# Recognition of L-rhamnose mutarotase by a nanobody

The target is L-rhamnose mutarotase from Treponema maltophilum.

Target sequence: MEKAFKMKLKPGCKAEYKKRHDAIWPELKKAISESGVYDYSIYLDEETLTLFAVQKVKPGSNPDKQKDMEIVRKWWDMMADIMDVNPDNSPVCTDLPCMFHMD

Starting nanobody: QVQLVESGGGLAQAGGSLRLSCAASGRTSSLKSSAWFRQPPGKEREFVAAGFFKNGVTYYADSVKGRFTISRDNAKNTVYLQMNSLKPEDTAVYYCAAGGIYALSTEEYYDYWGQGTQVTVSS

Computed backbone of the complex, before any changes:
């Protein structure tokens, strides 16, 4: 199943956002994969600072359980200074409906 | 350049405690994270603990969780590893590492390394 959502980057933070993801923690990568997520890409619209995430989710898995993982919360805390976040430092996310899919 | 010097190693009994220090000198303002690694006799170096300078995030290997605590004294540019409830398996050379990115267990992400301090835990 394919899932998409958007987040918001703070002004001036493009290079830092990329740098942090280029040095992604192996522990975080493992946690995301174990939650059933794969083929995960994040794109930036530089004009609006909108981050567009697209990922696939394995059948029967529940990626929302990532919020309960210690390593995920640590990543959120570390990223909170360069993104729009909720009070618990999770990224402010808006789900995006799939309008078209072709195999 | 940054220089890291470990101290505080030595001999301990099982169940005992030691505190390691890692003093940083030189151009330390660019550092974002520090870590402790250890090399047990005859084994490869392994991750122990990491900490970030900005937001206080810490991370521990499963084998030391609840027994070891990484901390920092910003005024002294010194990182500590408090080691409690020591076990013979904790016997190793302990290395301090630091770098300019927010790293955890990946050795290649740390630019600066100390020369190590020996910790020996007897049963």
């Amino acid at each position: 199943m394919e899932k998409a959502f958007k987040m918001k980057l703070k002004p001036g933070c493009k290079a830092e956002y990329k740098k942090r993801h280029d040095a992604i923690w192996p522990e975080l990568k493992k946690a995301i994969s174990e939650s059933g997520v794969y083929d995960y890409s994040i794109y930036l619209d530089e004009e609006t600072l909108t981050l567009f995430a697209v990922q696939k989710v394995k059948p029967g898995s529940n990626p929302d359980k990532q919020k309960d993982m210690e390593i995920v919360r640590k990543w959120w805390d570390m990223m909170a200074d360069i993104m729009d976040v909720n009070p618990d430092n999770s990224p402010v996310c808006t789900d995006l409906p799939c309008m078209f899919h072709m195999d | 350049q940054v220089q890291l010097v470990e101290s505080g190693g030595g001999l301990a009994q099982a169940g005992g405690s030691l505190r390691l220090s890692c003093a940083a000198s030189g151009r330390t303002s660019s550092l974002k994270s520090s870590a402790w690694f250890r090399q047990p006799p005859g084994k490869e170096r392994e991750f122990v603990a990491a900490g970030f300078f900005k937001n206080g995030v810490t991370y521990y290997a499963d084998s030391v969780k609840g027994r070891f605590t990484i901390s920092r004294d910003n005024a002294k540019n010194t990182v500590y590893l408090q080691m409690n409830s020591l076990k013979p398996e904790d016997t190793a050379v302990y290395y301090c590492a630091a770098g300019g990115i927010y790293a955890l267990s990946t050795e290649e992400y740390y630019d600066y390394w100390g020369q190590g301090t020996q910790v020996t835990v007897s049963s």

All structures and outcomes described here are computed predictions, not laboratory measurements.

## The surface around target W25 and M78

The first mutant changes Y to F at position 102 and A to L at position 103 in the nanobody's CDR3 (numbering is sequential along each chain). Y102 rests against target R20 and M78, and its backbone hydrogen-bonds to target W25, which A103 grazes.

The mutant ranks far worse than its parent, the starting design, and cannot be placed reliably on the target. The missing hydroxyl or crowding by leucine could be responsible.

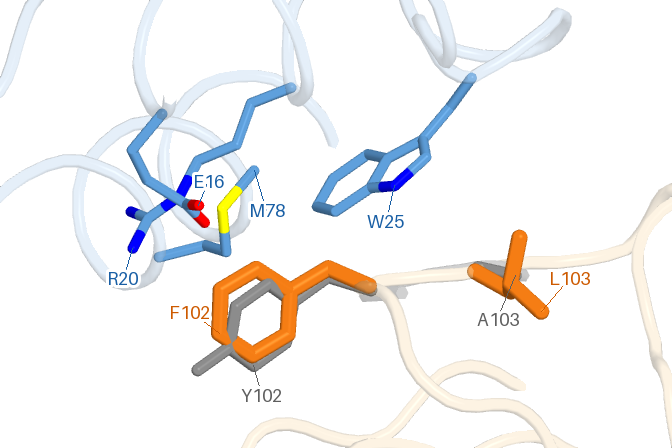
Y to F at 102 and A to L at 103 on the parent's pose, with old side chains gray, new ones orange, and target E16, R20, W25 and M78 blue. Dashes in these pictures mark polar contacts in a single prediction; the discussion ignores those that don't recur across predictions.

In CDR2, the next mutant changes F to Y at position 52 and N to D at position 55. F52 lies against target W25 and M78, while N55 hydrogen-bonds to the backbone of target D77.

Computed binding goes down sharply, and no dependable complex emerges. Tyrosine may bury a hydroxyl among nonpolar groups, and aspartate cannot donate a hydrogen bond as asparagine does.

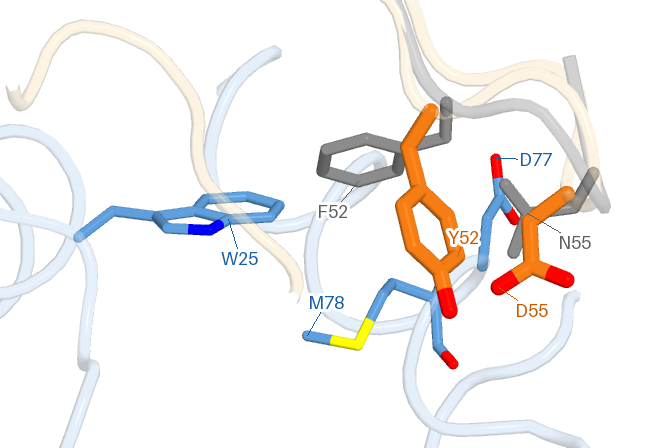
F to Y at 52 and N to D at 55, overlaid on the parent's pose beside target W25, D77 and M78.

F to G at position 52 comes with L to F at position 104. Both original side chains touch target W25, with F52 also reaching target M78 and L104 target E27.

The pair is predicted to be very harmful, leaving the binding geometry uncertain. A ring added at one position apparently cannot replace a ring removed from the other.

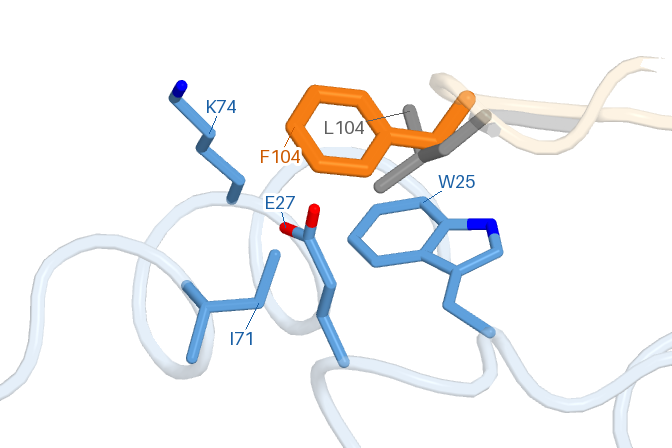
L to F at 104, with target W25, E27, I71 and K74.

## Target A23 and the neighboring W25 patch

Another mutant changes G to K at position 100 and Y to R at position 109. G100 only brushes target K19, and Y109 leans on target A23.

This mutant ranks far better and becomes the parent. R109 keeps the A23 contact and hydrogen-bonds to the backbone of target A23 and I24, while K100 remains marginal. Nanobody Y59 also trades target E27 and K74 for E70. Arginine's long reach and hydrogen-bond donors suit exposed backbone carbonyls, a plausible source of the gain, although neither substitution is tested alone.

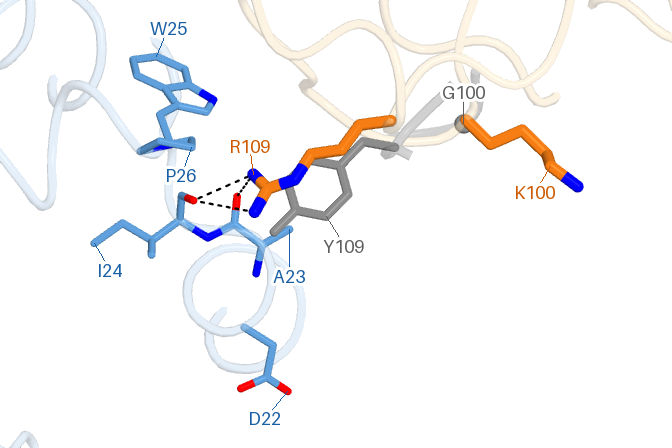
Y to R at 109 and G to K at 100, with target residues D22 through P26.

Next come F to L at position 52, where the ring meets target W25 and M78, and R to E at position 109, where arginine bonds to the target backbone.

The combination is computed to be unfavorable. L52 retains both partners, but E109 loses the hydrogen bonds, as expected of a carboxylate. Nanobody K65 loses its salt bridge to target E70, and nanobody K54 engages target M78 while approaching the like charge of target R20. Any of these shifts may contribute.

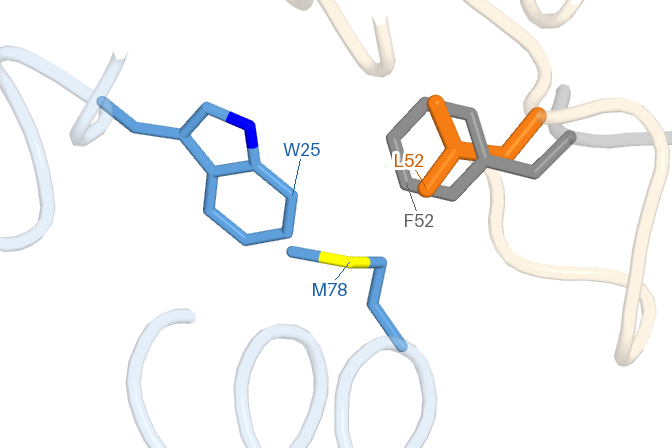
F to L at 52, beside target W25 and M78.

Y to R at position 102 is paired with R to L at position 109. The parent's Y102 contacts target R20, W25 and M78, and its R109 bonds to target A23 and I24.

Computed binding falls steeply, with no trustworthy placement of the nanobody. Arginine at 102 may be repelled by target R20, and a leucine side chain offers no hydrogen bonds.

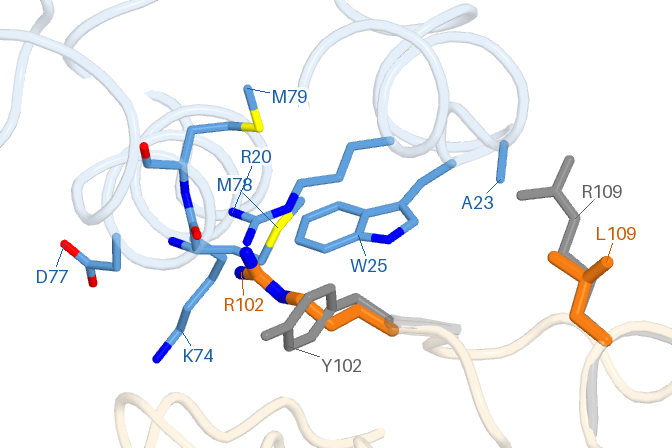
Y to R at 102 and R to L at 109, laid onto the parent's pose near target R20, A23, W25 and M78.

## The helix bearing target E70 and K74

The following mutant changes S to T at position 34 and Y to W at position 59. S34, in CDR1, has no lasting target contact, whereas Y59, in CDR2, sits against target E70 and I71.

It ranks better, and both substitutions are carried forward. W59 spans target E70, I71 and K74, while T34 stays out of contact. The broader indole probably covers the helix more fully, though an indirect effect of threonine remains possible.

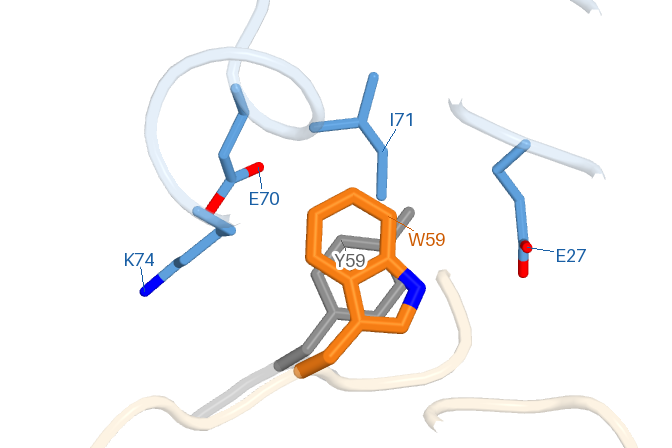
Y to W at 59, with target E27, E70, I71 and K74.

W to Y at position 59 and R to Y at position 109 restore two starting residues, replacing the indole on the target helix and the arginine bonded to target A23 and I24.

The result is computed to be strongly unfavorable. Y59 touches target E27, I71 and K74 but misses E70, and Y109 meets target A23 without hydrogen bonds. Nanobody K100 and T34 are still present, so they appear insufficient to sustain the earlier gains.

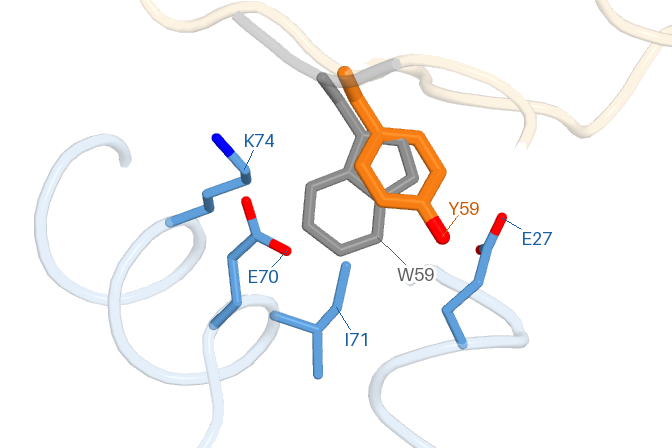
W to Y at 59, with target E27, E70, I71 and K74.

T to K at position 58 accompanies T to F at position 106. T58 hydrogen-bonds through its backbone to target K74, and T106 skims target P26.

This mutant ranks worse. The backbone bond survives and F106 settles against P26, so the contacts do not explain the decline.

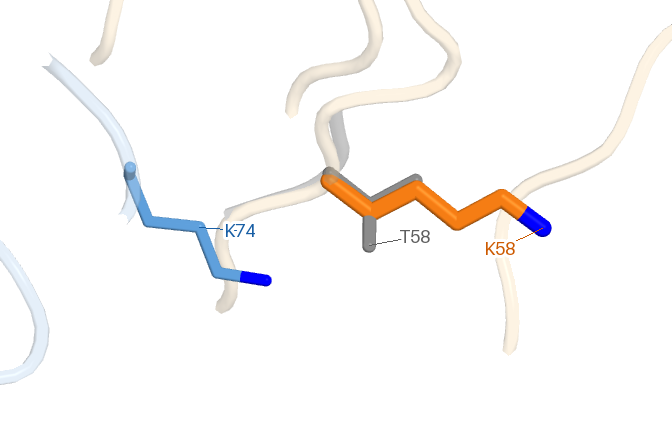
T to K at 58, beside target K74.

## Around target E27, D77 and A23

Two acidic side chains enter with N to D at position 55 and A to E at position 103. In this parent, N55 lightly touches target D77 and M78, and A103 grazes target W25.

Computed binding goes down. D55 keeps its slight contacts, while E103 lies near target E27 and nanobody K54 approaches target R20. Repulsion between like charges is a likely cost.

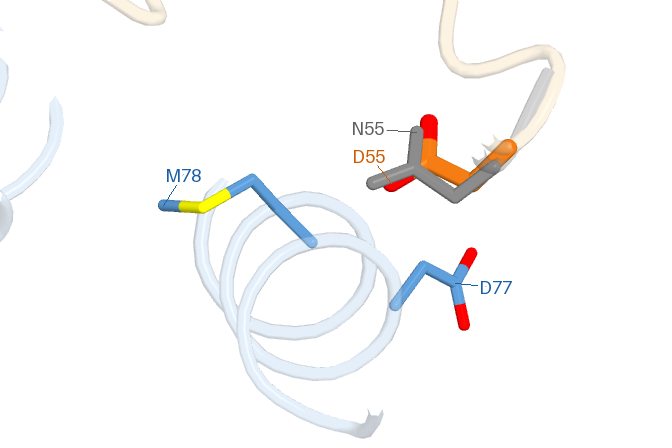
N to D at 55, beside target D77 and M78.

The next substitutions are A to T at position 103, at the edge of target W25, and S to D at position 105, where serine hydrogen-bonds to target E27.

Together they are predicted to be very harmful. T103 remains a glancing contact. D105 bonds to E27 through its backbone but presses one carboxylate close to another, which probably makes it a poorer partner than serine's neutral hydroxyl.

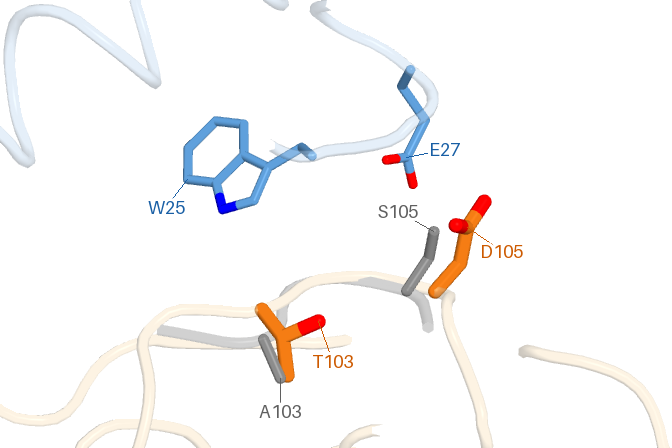
S to D at 105 and A to T at 103, with target W25 and E27.

T to L at position 58 is combined with R to Y at position 109. The old residues hydrogen-bond to target K74 and to target A23 and I24, respectively.

The pair is predicted to be harmless, ranking about level with the parent, which is retained. Those hydrogen bonds disappear, as does the salt bridge from nanobody K54 to target D81, but nanobody N55 and V57 gain contacts with target M78. This may compensate, and it suggests that R109 is dispensable in some settings.

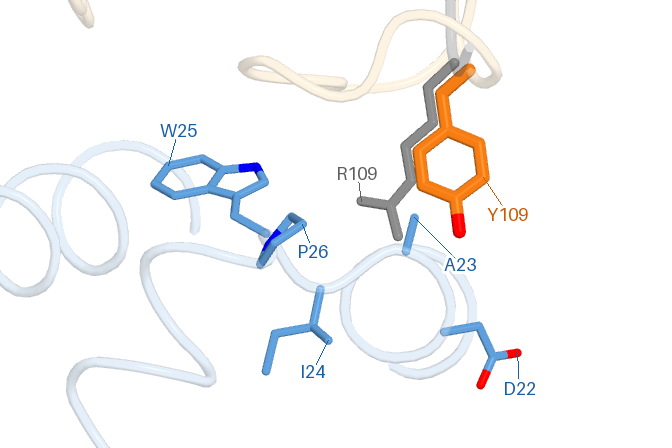
R to Y at 109, with target residues D22 through P26.

## The rim near target E16 and K19

In CDR1, a mutant changes S to D at position 30 and K to P at position 32. S30 makes no persistent contact, and K32 just reaches target E16.

Computed binding goes up, making this the new parent. Neither new residue holds a target contact. Nanobody N55 and V57 engage target M78 as nanobody K54 releases target D81, but the same shift brings no net gain in the preceding mutant. The contacts therefore leave the benefit unexplained, though proline may restrain the loop.

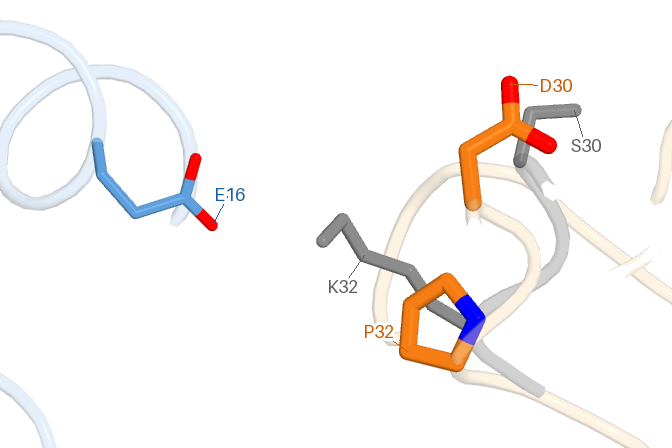
K to P at 32 and S to D at 30, with target E16.

I to Y at position 101 comes with L to R at position 104. I101 brushes target K19 and A23, and L104 rests on target W25.

The mutant ranks far worse and has no reliable docked arrangement. Burying a charge in leucine's nonpolar site may be costly, although the bulkier residue at 101 could also interfere.

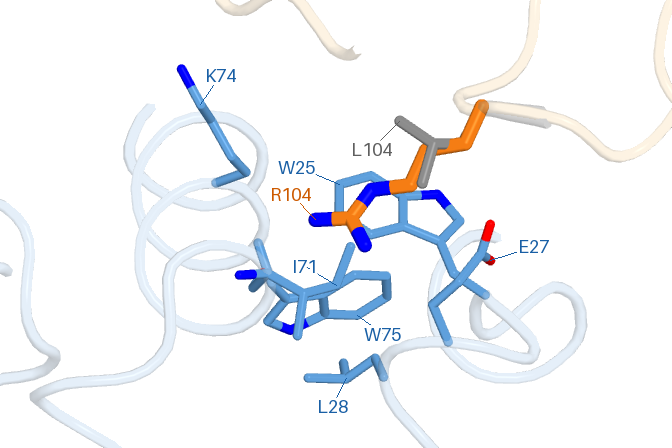
L to R at 104, superimposed on the parent's pose near target W25, E27, L28, I71 and W75.

## Target W25 and its flanks

A further mutant changes T to Y at position 58 and A to I at position 103. The T58 backbone bonds to target K74, while A103 lies at the fringe of target W25.

The substitutions are computed to be unfavorable. Both contacts persist, leaving no evident cause at the interface. The loops may simply accommodate these side chains less well.

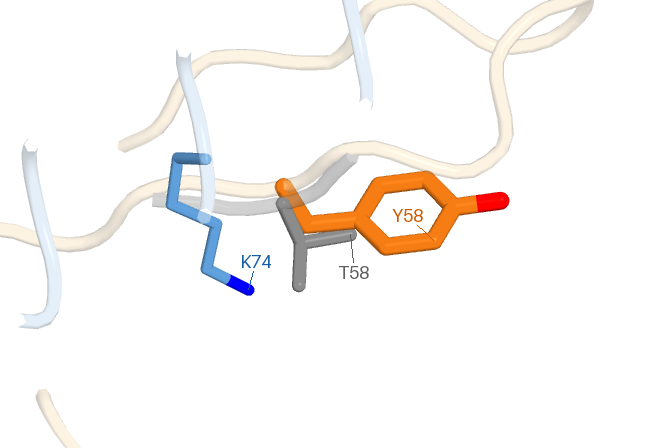
T to Y at 58, beside target K74.

F to W at position 52 is joined by Y to Q at position 102. F52 now touches target W25, and Y102 retains its contacts with target R20, W25 and M78.

Computed binding drops sharply. W52 meets M78 instead of W25. Q102 touches all three of tyrosine's partners and bonds to the backbone of target R20 and A23, but loses the backbone bond to W25. New polar contacts seem a poor exchange for the original fit around that tryptophan.

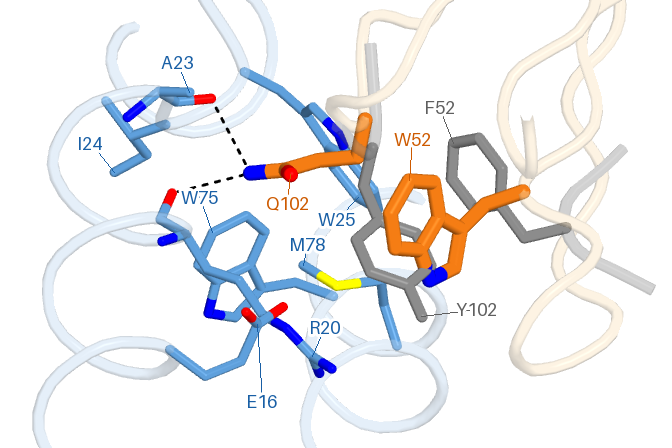
Y to Q at 102 and F to W at 52, with target R20, A23, W25 and M78.

Y to M at position 102 and R to V at position 109 replace the ring lying on target R20 and M78 and the side chain bonded to target A23 and I24.

This pair is predicted to be harmful. M102 keeps the backbone bond to target W25 and lies against it, but leaves R20 and M78. V109 touches A23 without hydrogen bonds, and nanobody F52 loses W25. These losses apparently outweigh restored CDR2 bonds to target D77 and D81.

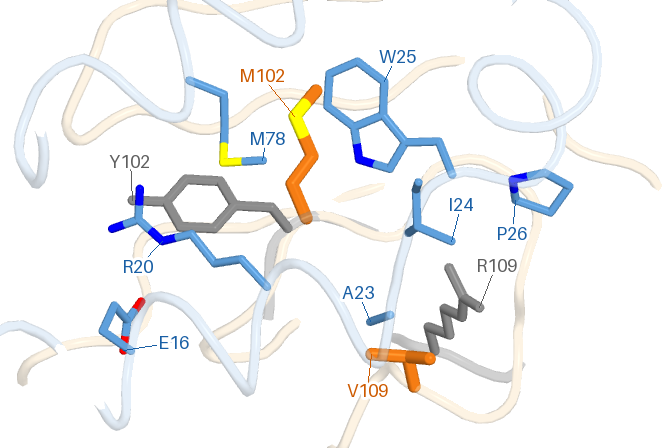
Y to M at 102 and R to V at 109, with target R20, A23, I24, W25 and M78.

A to L at position 103 is paired with R to W at position 109. The alanine grazes target W25, and the arginine bonds to target A23 and I24.

The mutant ranks far worse. L103 only skims A23 and W25, and W109 makes no sustained contact. The added bulk seems to supply little packing in return for the lost hydrogen bonds.

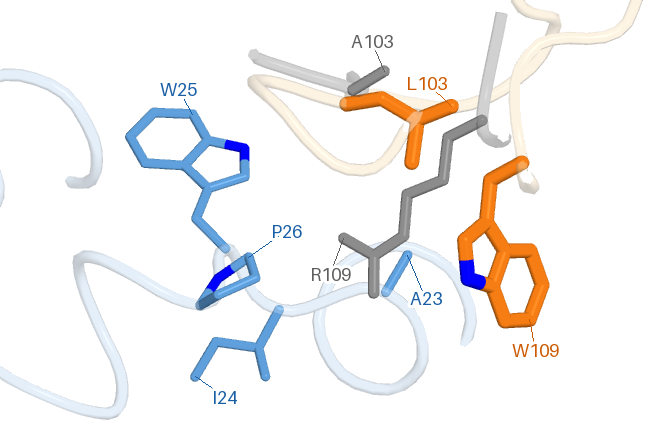
R to W at 109 and A to L at 103, with target residues A23 through P26.

## The interface as a whole

The best design ranks far better than the start and has a confidently predicted interface. It carries S to D at position 30, K to P at 32, S to T at 34, Y to W at 59, G to K at 100 and Y to R at 109.

Its sequence is: QVQLVESGGGLAQAGGSLRLSCAASGRTSDLPSTAWFRQPPGKEREFVAAGFFKNGVTWYADSVKGRFTISRDNAKNTVYLQMNSLKPEDTAVYYCAAGKIYALSTEERYDYWGQGTQVTVSS

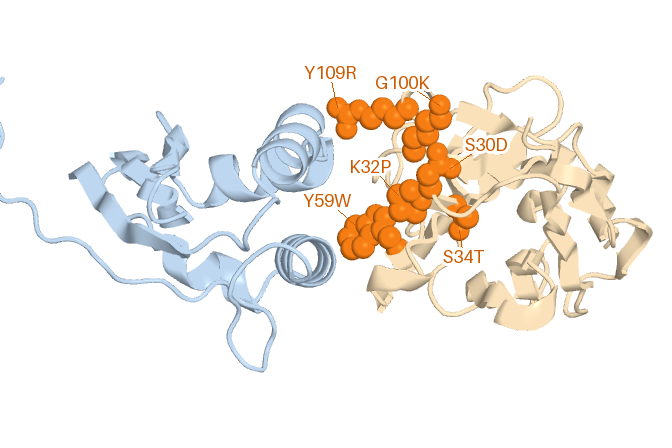
The final complex, with the target pale blue, the nanobody pale orange and side chains that differ from the start as orange spheres.

The predictions favor a binder that surrounds target W25 and M78 with aromatic and aliphatic side chains: F52 and L104 on the tryptophan, V57 and Y102 on the methionine. Along the target helix, they favor a broad ring at position 59, supported by a salt bridge from nanobody K65 to target E70. Hydrogen bonds complete the fit, linking the N55 amide to the backbone of target M78, the T58 backbone to target K74, S105 to target E27, and R109 to the backbone of target A23 and I24.

They disfavor acidic residues near target E27, side chains larger than alanine at position 103, and the replacements tried at positions 52, 102 and 104. Because every mutant carries two substitutions, these preferences are inferred from pairs. Overall, the predictions favor preserving the nonpolar center while extending packing and hydrogen bonding along its edges.